Target, a STAS/SEC14 domain-containing protein from Rhodocyclales: MKFPAHGSAHIHREGQFLIAEIGGPWNAELIHYYRELMAEQVPAVAAQGPWGLILEIRGAALCPPEAVEGIRRGVVEHASNWRRICTAYVIAPDVEGYGVTDRVWRGIYAGIMPFDIFEHMADAREWTQRHLDAPPPA

Starting nanobody, numbered sequentially along its chain: EVQLVESGGGLVQPGGSLRLSCAASDYSLDDFGVGWYRQAPGKGREFVAAITDLGEAYYADSVKGRFTISRDNSKNTVYLQMNSLRAEDTAVYYCAAQDYRDTDKMYWGQGTQVTVSS

The two are predicted to dock like this:
Amino acid sequence: MKFPAHGSAHIHREGQFLIAEIGGPWNAELIHYYRELMAEQVPAVAAQGPWGLILEIRGAALCPPEAVEGIRRGVVEHASNWRRICTAYVIAPDVEGYGVTDRVWRGIYAGIMPFDIFEHMADAREWTQRHLDAPPPA
Amino acid sequence: EVQLVESGGGLVQPGGSLRLSCAASDYSLDDFGVGWYRQAPGKGREFVAAITDLGEAYYADSVKGRFTISRDNSKNTVYLQMNSLRAEDTAVYYCAAQDYRDTDKMYWGQGTQVTVSS
Repeated sequence: MKFPAHGSAHIHREGQFLIAEIGGPWNAELIHYYRELMAEQVPAVAAQGPWGLILEIRGAALCPPEAVEGIRRGVVEHASNWRRICTAYVIAPDVEGYGVTDRVWRGIYAGIMPFDIFEHMADAREWTQRHLDAPPPA
Repeated sequence: EVQLVESGGGLVQPGGSLRLSCAASDYSLDDFGVGWYRQAPGKGREFVAAITDLGEAYYADSVKGRFTISRDNSKNTVYLQMNSLRAEDTAVYYCAAQDYRDTDKMYWGQGTQVTVSS
């Protein structure tokens, strides 16, 4: 039997949405892997216009300070250079740290781009589409 | 509706300094994250720096070490101290604010011109 050594991350594109799914503990290795996956996807979506990220968090949303710094760096880079205009997280109530970490997440994005947290993917998609339909002037 | 007013722009020589201010009228910024953006002619709007309602600061790589964002809640104002200015810093600078409890909306100021020229 093989035991997982780290968390997981997956990213796929749906038009001008990038949809990420992250599971497991938020450590430096997971954040590095996530950023590598984003770097592979972002140039293509950004070439077609402004885009939004939907990040589904599974298992745990508890984030050590070094992981927060990695997320911060990525958000600033994508807002500055790569046309990301909004971000939605999907966090179900059964995720460890649900509701406890919201202030940390909102603090990363406030002043940088519209951001909100949803329990359901459908609500996040609707919210993200609304921002894409009426983005701020470039 | 939050209305933001930027000030402190102007003409400055390379290597010089300017301090930008972003103040809100009729609303407290205590619970707001505030960011600075800039737009040079022919380019898109670029993130410069942001400060959370708790005072944590973030910077674009191009300005890190030269610019400092700060807030003074008693004056309802966010500042951008710009040191070691370069020609590429020439742009209109905009502040933007979001209430962390309702991050759906960003409020933008009208902008202030910064020109770095010999």

Every structure here is computed, and every verdict on binding comes from a prediction about the interface rather than a measurement.

## Position 56

Q: What does E56Q, in the binder's CDR2, do?

A: It is expected to hurt, so the starting design remains the template. Glu56 forms a salt bridge with the target's Arg72, and with glutamine the complex cannot be modelled reliably. The two side chains are similar in size, which suggests that the negative charge matters here.

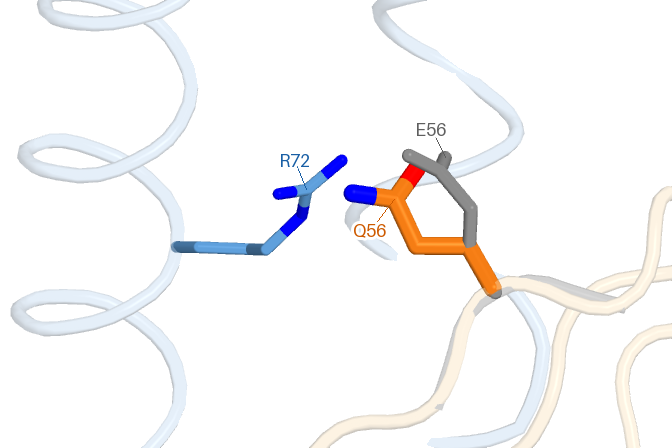
E56Q beside target Arg72, with the variant laid onto the template's pose (old side chain gray, new one orange, target residues blue). Here and below, any dashes link polar atoms that lie close in one sampled model; the description keeps to bonds found in a majority of the models.

## Position 104

Q: How does D104Y fare in CDR3?

A: Predicted binding is reduced, and the template stays. Asp104 hydrogen-bonds to the target's Trp127 and His131, whereas the variant has no dependable binding pose. A bulky ring probably cannot stand in for a compact hydrogen-bond acceptor.

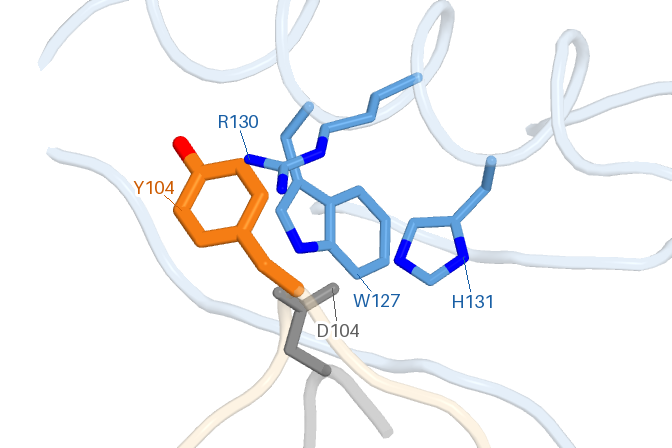
D104Y with target Trp127, Arg130 and His131.

## Position 100

Q: What about Y100L, also in CDR3?

A: Predicted binding is improved, and this variant becomes the template. Tyr100 lay against the target's Arg103 and hydrogen-bonded to it, while leucine rests on Arg106 and Ala110. Elsewhere, binder Asp31 gains a salt bridge to Arg103, and binder Tyr58 a hydrogen bond to target Glu69. Leucine may fit this helical surface better while freeing Arg103 for a charged partner.

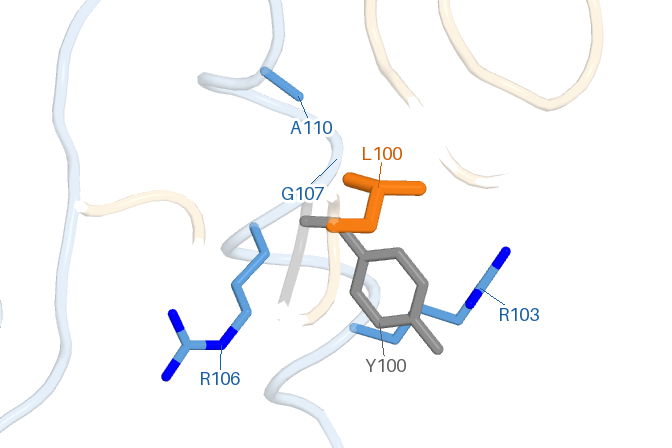
Y100L with target Arg103, Arg106, Gly107 and Ala110.

## Position 103

Q: What happens with T103S in the binder's CDR3?

A: This substitution is expected to hurt and is dropped. Thr103 lies against the target's Arg106 and Phe115, hydrogen-bonding to the former and pairing with the backbone of the latter. Serine only grazes Arg106, and the recently gained Asp31 and Tyr58 bonds vanish, although binder Ala50 now meets target Gly111. Threonine's branched shape favors extended backbones, so it may hold the loop in position for pairing.

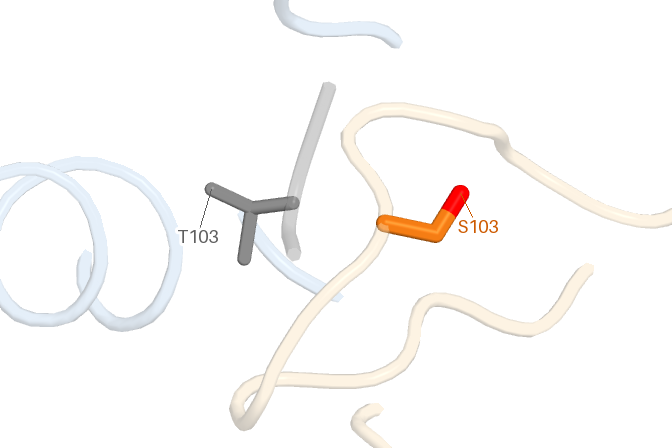
T103S with the old binder laid onto the new pose and no target residue close enough to draw.

## Position 30

Q: Does D30S, in CDR1, make a difference?

A: Predicted binding is essentially unchanged, and the template keeps Asp30. Neither side chain has a lasting contact with the target, so this charge appears dispensable. Binder Leu100 loses touch with target Arg106, at no evident cost.

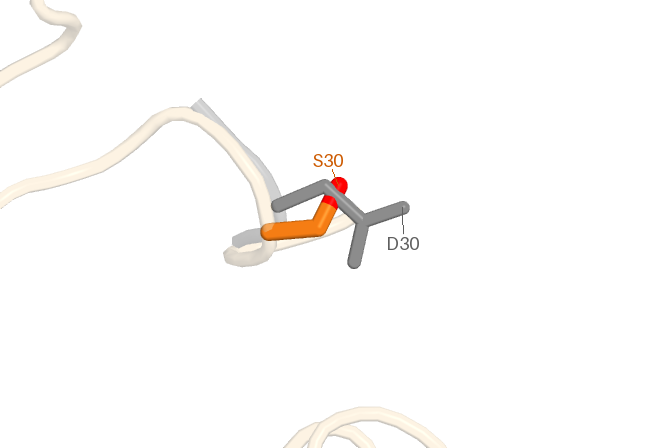
D30S, with no target residue near enough to draw.

## Position 58

Q: What does Y58F do in CDR2?

A: It leaves predicted binding about the same and is not adopted. Tyr58 hydrogen-bonds to the target's Glu69 and Arg72 and lies against Arg72 and Val76. Phenylalanine keeps only the packing with Arg72, and binder Leu100 slips off target Ala110. The hydroxyl seems to add little, perhaps because water serves these charged partners equally well.

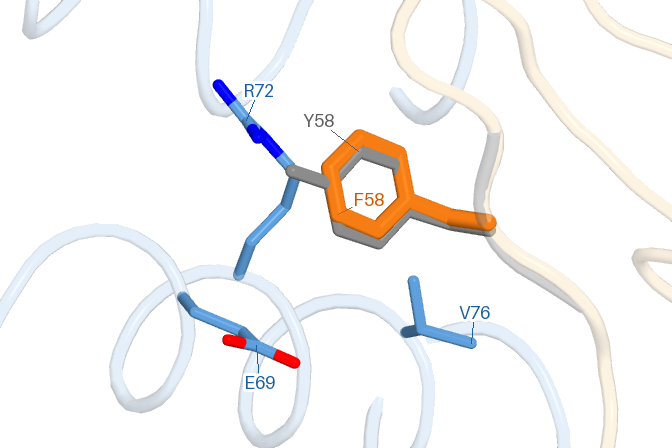
Y58F with target Glu69, Arg72 and Val76.

## Position 98

Q: How does the binder respond to Q98L in CDR3?

A: Predicted binding is sharply reduced, so Gln98 stays. Glutamine touches the target's Ala110 and hydrogen-bonds to the loop backbone at Gly111, Ile112 and Met113. With leucine, no trustworthy pose emerges. Although the loop's side chains are nonpolar, its backbone likely needs a polar partner, which leucine cannot be.

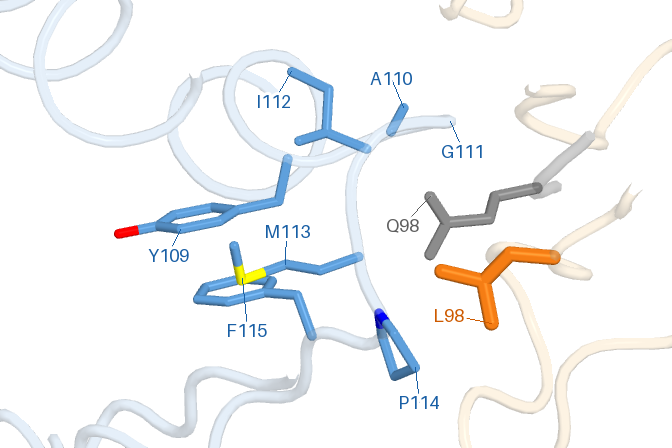
Q98L beside the target stretch from Tyr109 to Phe115.

## Position 106

Q: And M106F, in the binder's CDR3?

A: It is expected to hurt a great deal, and the template stands. Met106 lies along the target's Gly111, Ile112, Met113 and Pro114, while the variant cannot be placed with confidence. In this template, a flexible chain may follow the loop's contour more easily than a rigid ring.

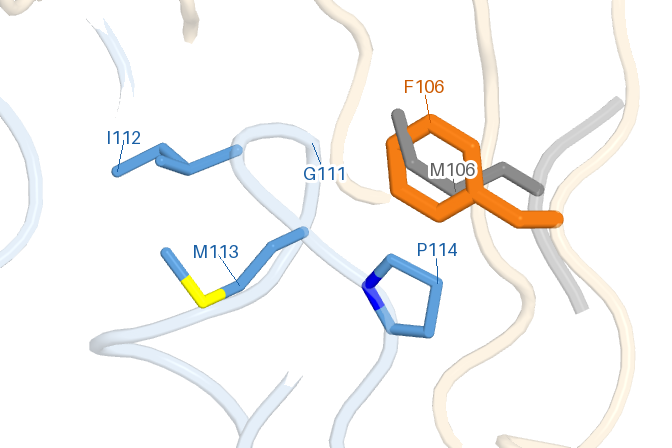
M106F with target Gly111, Ile112, Met113 and Pro114.

## Positions 59 and 99

Q: What comes of combining Y59N in CDR2 with D99T in CDR3?

A: The pair is expected to help, and both enter the template. Residue 59 only brushes the target's Val76, before and after, and residue 99 has no persistent contact in either form. Binder Leu100 moves from target Arg106 to Gly107, while the binder's Asp31 loses its salt bridge and Met106 its contact with Ile112. These contacts do not explain the gain, and neither substitution can be credited alone.

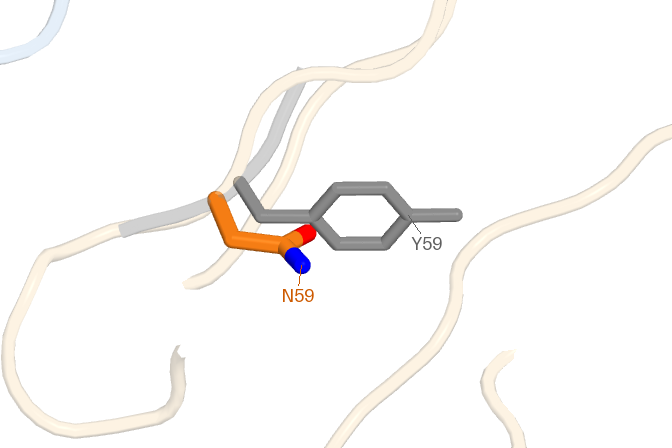
Y59N, with no target residue within drawing range.

## Positions 58 and 100

Q: What if Y58W and L100A are made together?

A: Predicted binding is greatly reduced, and neither is kept. In the template, Tyr58 rests on the target's Arg72 and Val76, and Leu100 on its Arg103 and Gly107. The variant yields no reliable complex. Tryptophan may crowd its site, or alanine may leave a gap, but the pair cannot tell us which.

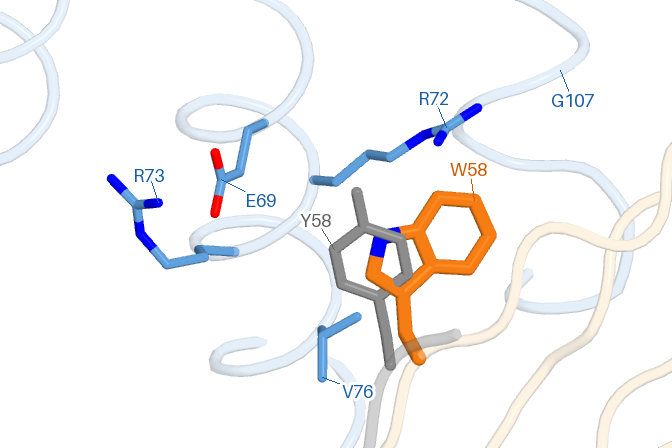
Y58W with target Glu69, Arg72, Arg73, Val76 and Gly107.

## Position 100 again

Q: What does L100Y, restoring the original residue, do now?

A: It is expected to hurt badly, so leucine remains. Leu100 sits against the target's Arg103 and Gly107, and with tyrosine the binder's placement becomes uncertain. Yet tyrosine did fit in the starting design, which differs from this variant only at positions 59 and 99. Those substitutions may have made the loop less tolerant of the ring.

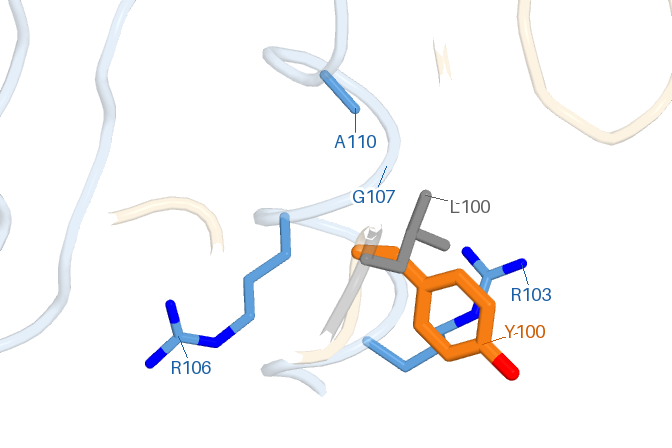
L100Y with target Arg103, Arg106, Gly107 and Ala110.

## Position 33

Q: What is the effect of G33A in CDR1?

A: Predicted binding is improved, giving a new template. Gly33 hardly reached the target's Ala110 and Gly111, whereas alanine sits against Ala110. The methyl group plausibly fills a small gap and steadies the backbone. Binder Phe47 also gains a backbone hydrogen bond with target Ala79, Met106 regains Ile112, and Leu100 shifts from Gly107 back to Arg106. Binder Asp53, however, gives up its salt bridge to target Arg103.

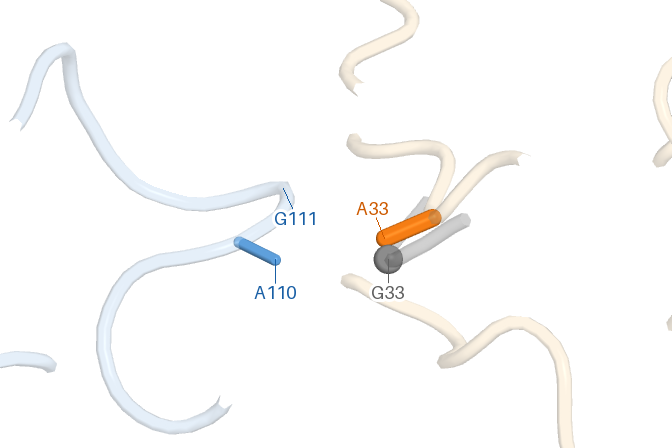
G33A with target Ala110 and Gly111.

## Positions 103 and 106

Q: How do the binder substitutions T103Y and M106F fare together?

A: They reduce predicted binding and are set aside. Tyr103 still touches the target's Arg106 and pairs backbones with Phe115, but loses threonine's other hydrogen bonds and its packing with Phe115. Phe106 covers the same loop residues as methionine, so a ring can be accommodated in this setting. Binder Gln98 loses its hold on target Ala110 and Met113, and Leu100 on Arg106. Either substitution could be responsible.

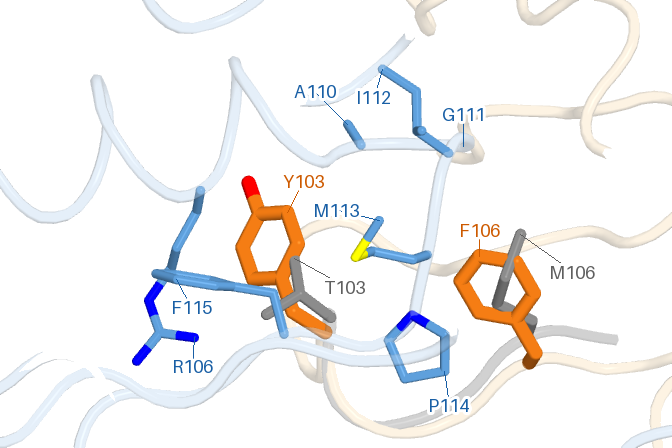
M106F and T103Y with target Arg106 and the stretch from Ala110 to Phe115.

## Position 58 again

Q: How does Y58F behave in the current template?

A: Once more, predicted binding is about unchanged, and tyrosine stays. Phenylalanine loses the hydrogen bond to the target's Arg72 but still lies against it, further evidence that the hydroxyl is optional.

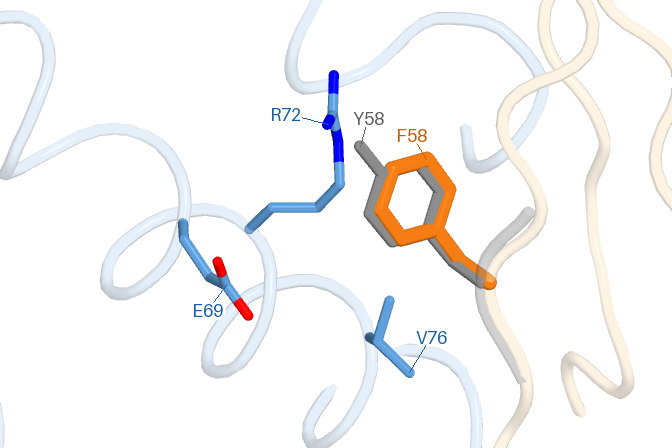
Y58F with target Glu69, Arg72 and Val76.

## Leucine at position 58

Q: And what of Y58L?

A: It is expected neither to help nor to hurt appreciably, so the template holds. Leucine lacks tyrosine's hydrogen bond to the target's Arg72 but nestles against Arg72, Val76 and Ile112, while binder Gln98 loses contact with target Ala110. A moderately sized nonpolar side chain appears sufficient, aromatic or not.

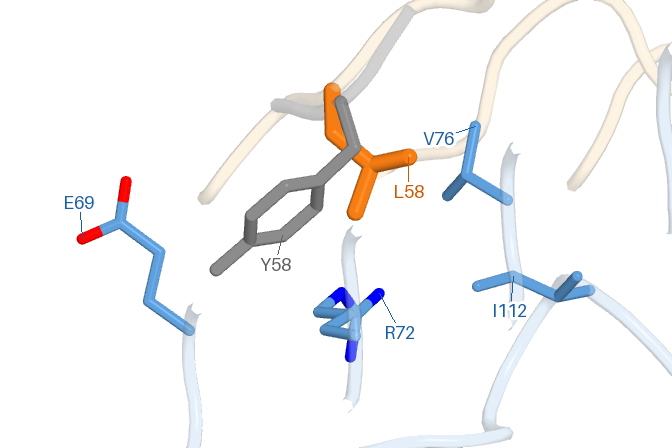
Y58L with target Glu69, Arg72, Val76 and Ile112.

## Positions 100 and 106

Q: What follows from L100Y together with M106E?

A: Predicted binding is steeply reduced, and the template is retained. Leu100 had rested on the target's Arg106, and Met106 on the loop from Gly111 to Pro114, but the variant has no well-defined pose. Glutamate would bring a charge against a nonpolar surface, and L100Y was already costly alone, so the blame cannot be assigned.

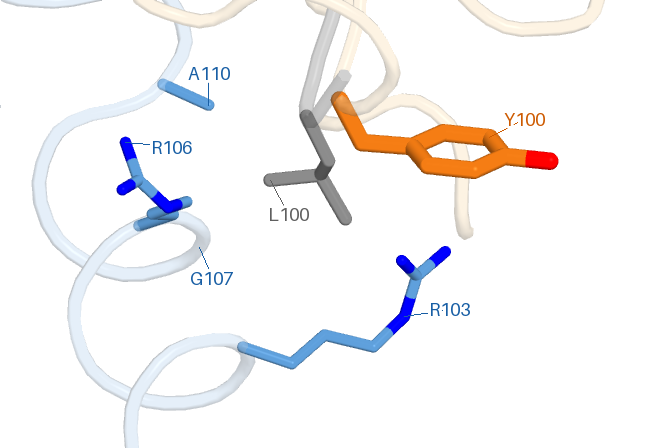
L100Y with target Arg103, Arg106, Gly107 and Ala110, the variant laid onto the template's pose.

## The resulting design

The best design carries G33A, Y59N, D99T and Y100L: EVQLVESGGGLVQPGGSLRLSCAASDYSLDDFAVGWYRQAPGKGREFVAAITDLGEAYNADSVKGRFTISRDNSKNTVYLQMNSLRAEDTAVYYCAAQTLRDTDKMYWGQGTQVTVSS

Its predicted binding is far better than the starting design's, and its modelled interface is moderately confident.

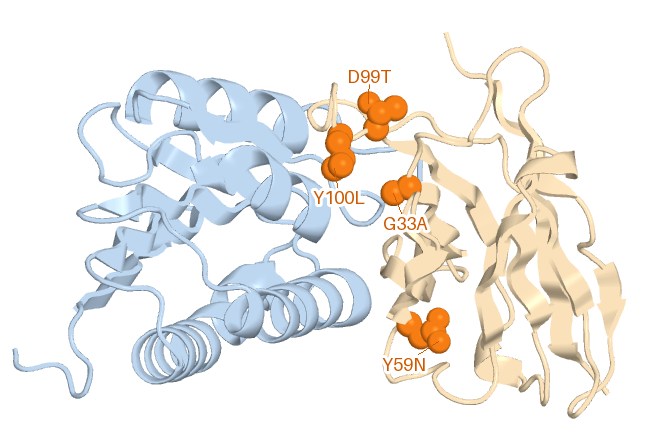
The whole final complex, target pale blue and binder pale orange, with side chains that differ from the start as orange spheres.

## What this target wants

The predictions favor a binder that grips the target from Ala110 to Phe115 through both backbone hydrogen bonds and nonpolar contact. On the binder, that means a polar glutamine at 98, a branched threonine at 103, a flexible methionine at 106 and a small alanine at 33. Framework Tyr37 and Phe47, never varied, add contacts with target Ile112, and Phe47 also covers Val76, Ala79 and Ser80.

Against the target's helices, the predictions favor leucine at binder position 100 near Arg106 and a compact aspartate at 104 near Trp127. Position 58, beside target Arg72, accepts tyrosine, phenylalanine or leucine. Glutamate is preferred to glutamine at 56 in the starting design, though its salt bridge is not seen in the final model. Asn59 and Thr99 are supported only as a pair.

The predictions argue against making position 98 nonpolar, trimming 103 to serine, or putting rings at 100, 104 or 106. Tryptophan at 58, alanine at 100, tyrosine at 103 and glutamate at 106 are also suspect, though each appears only alongside another substitution.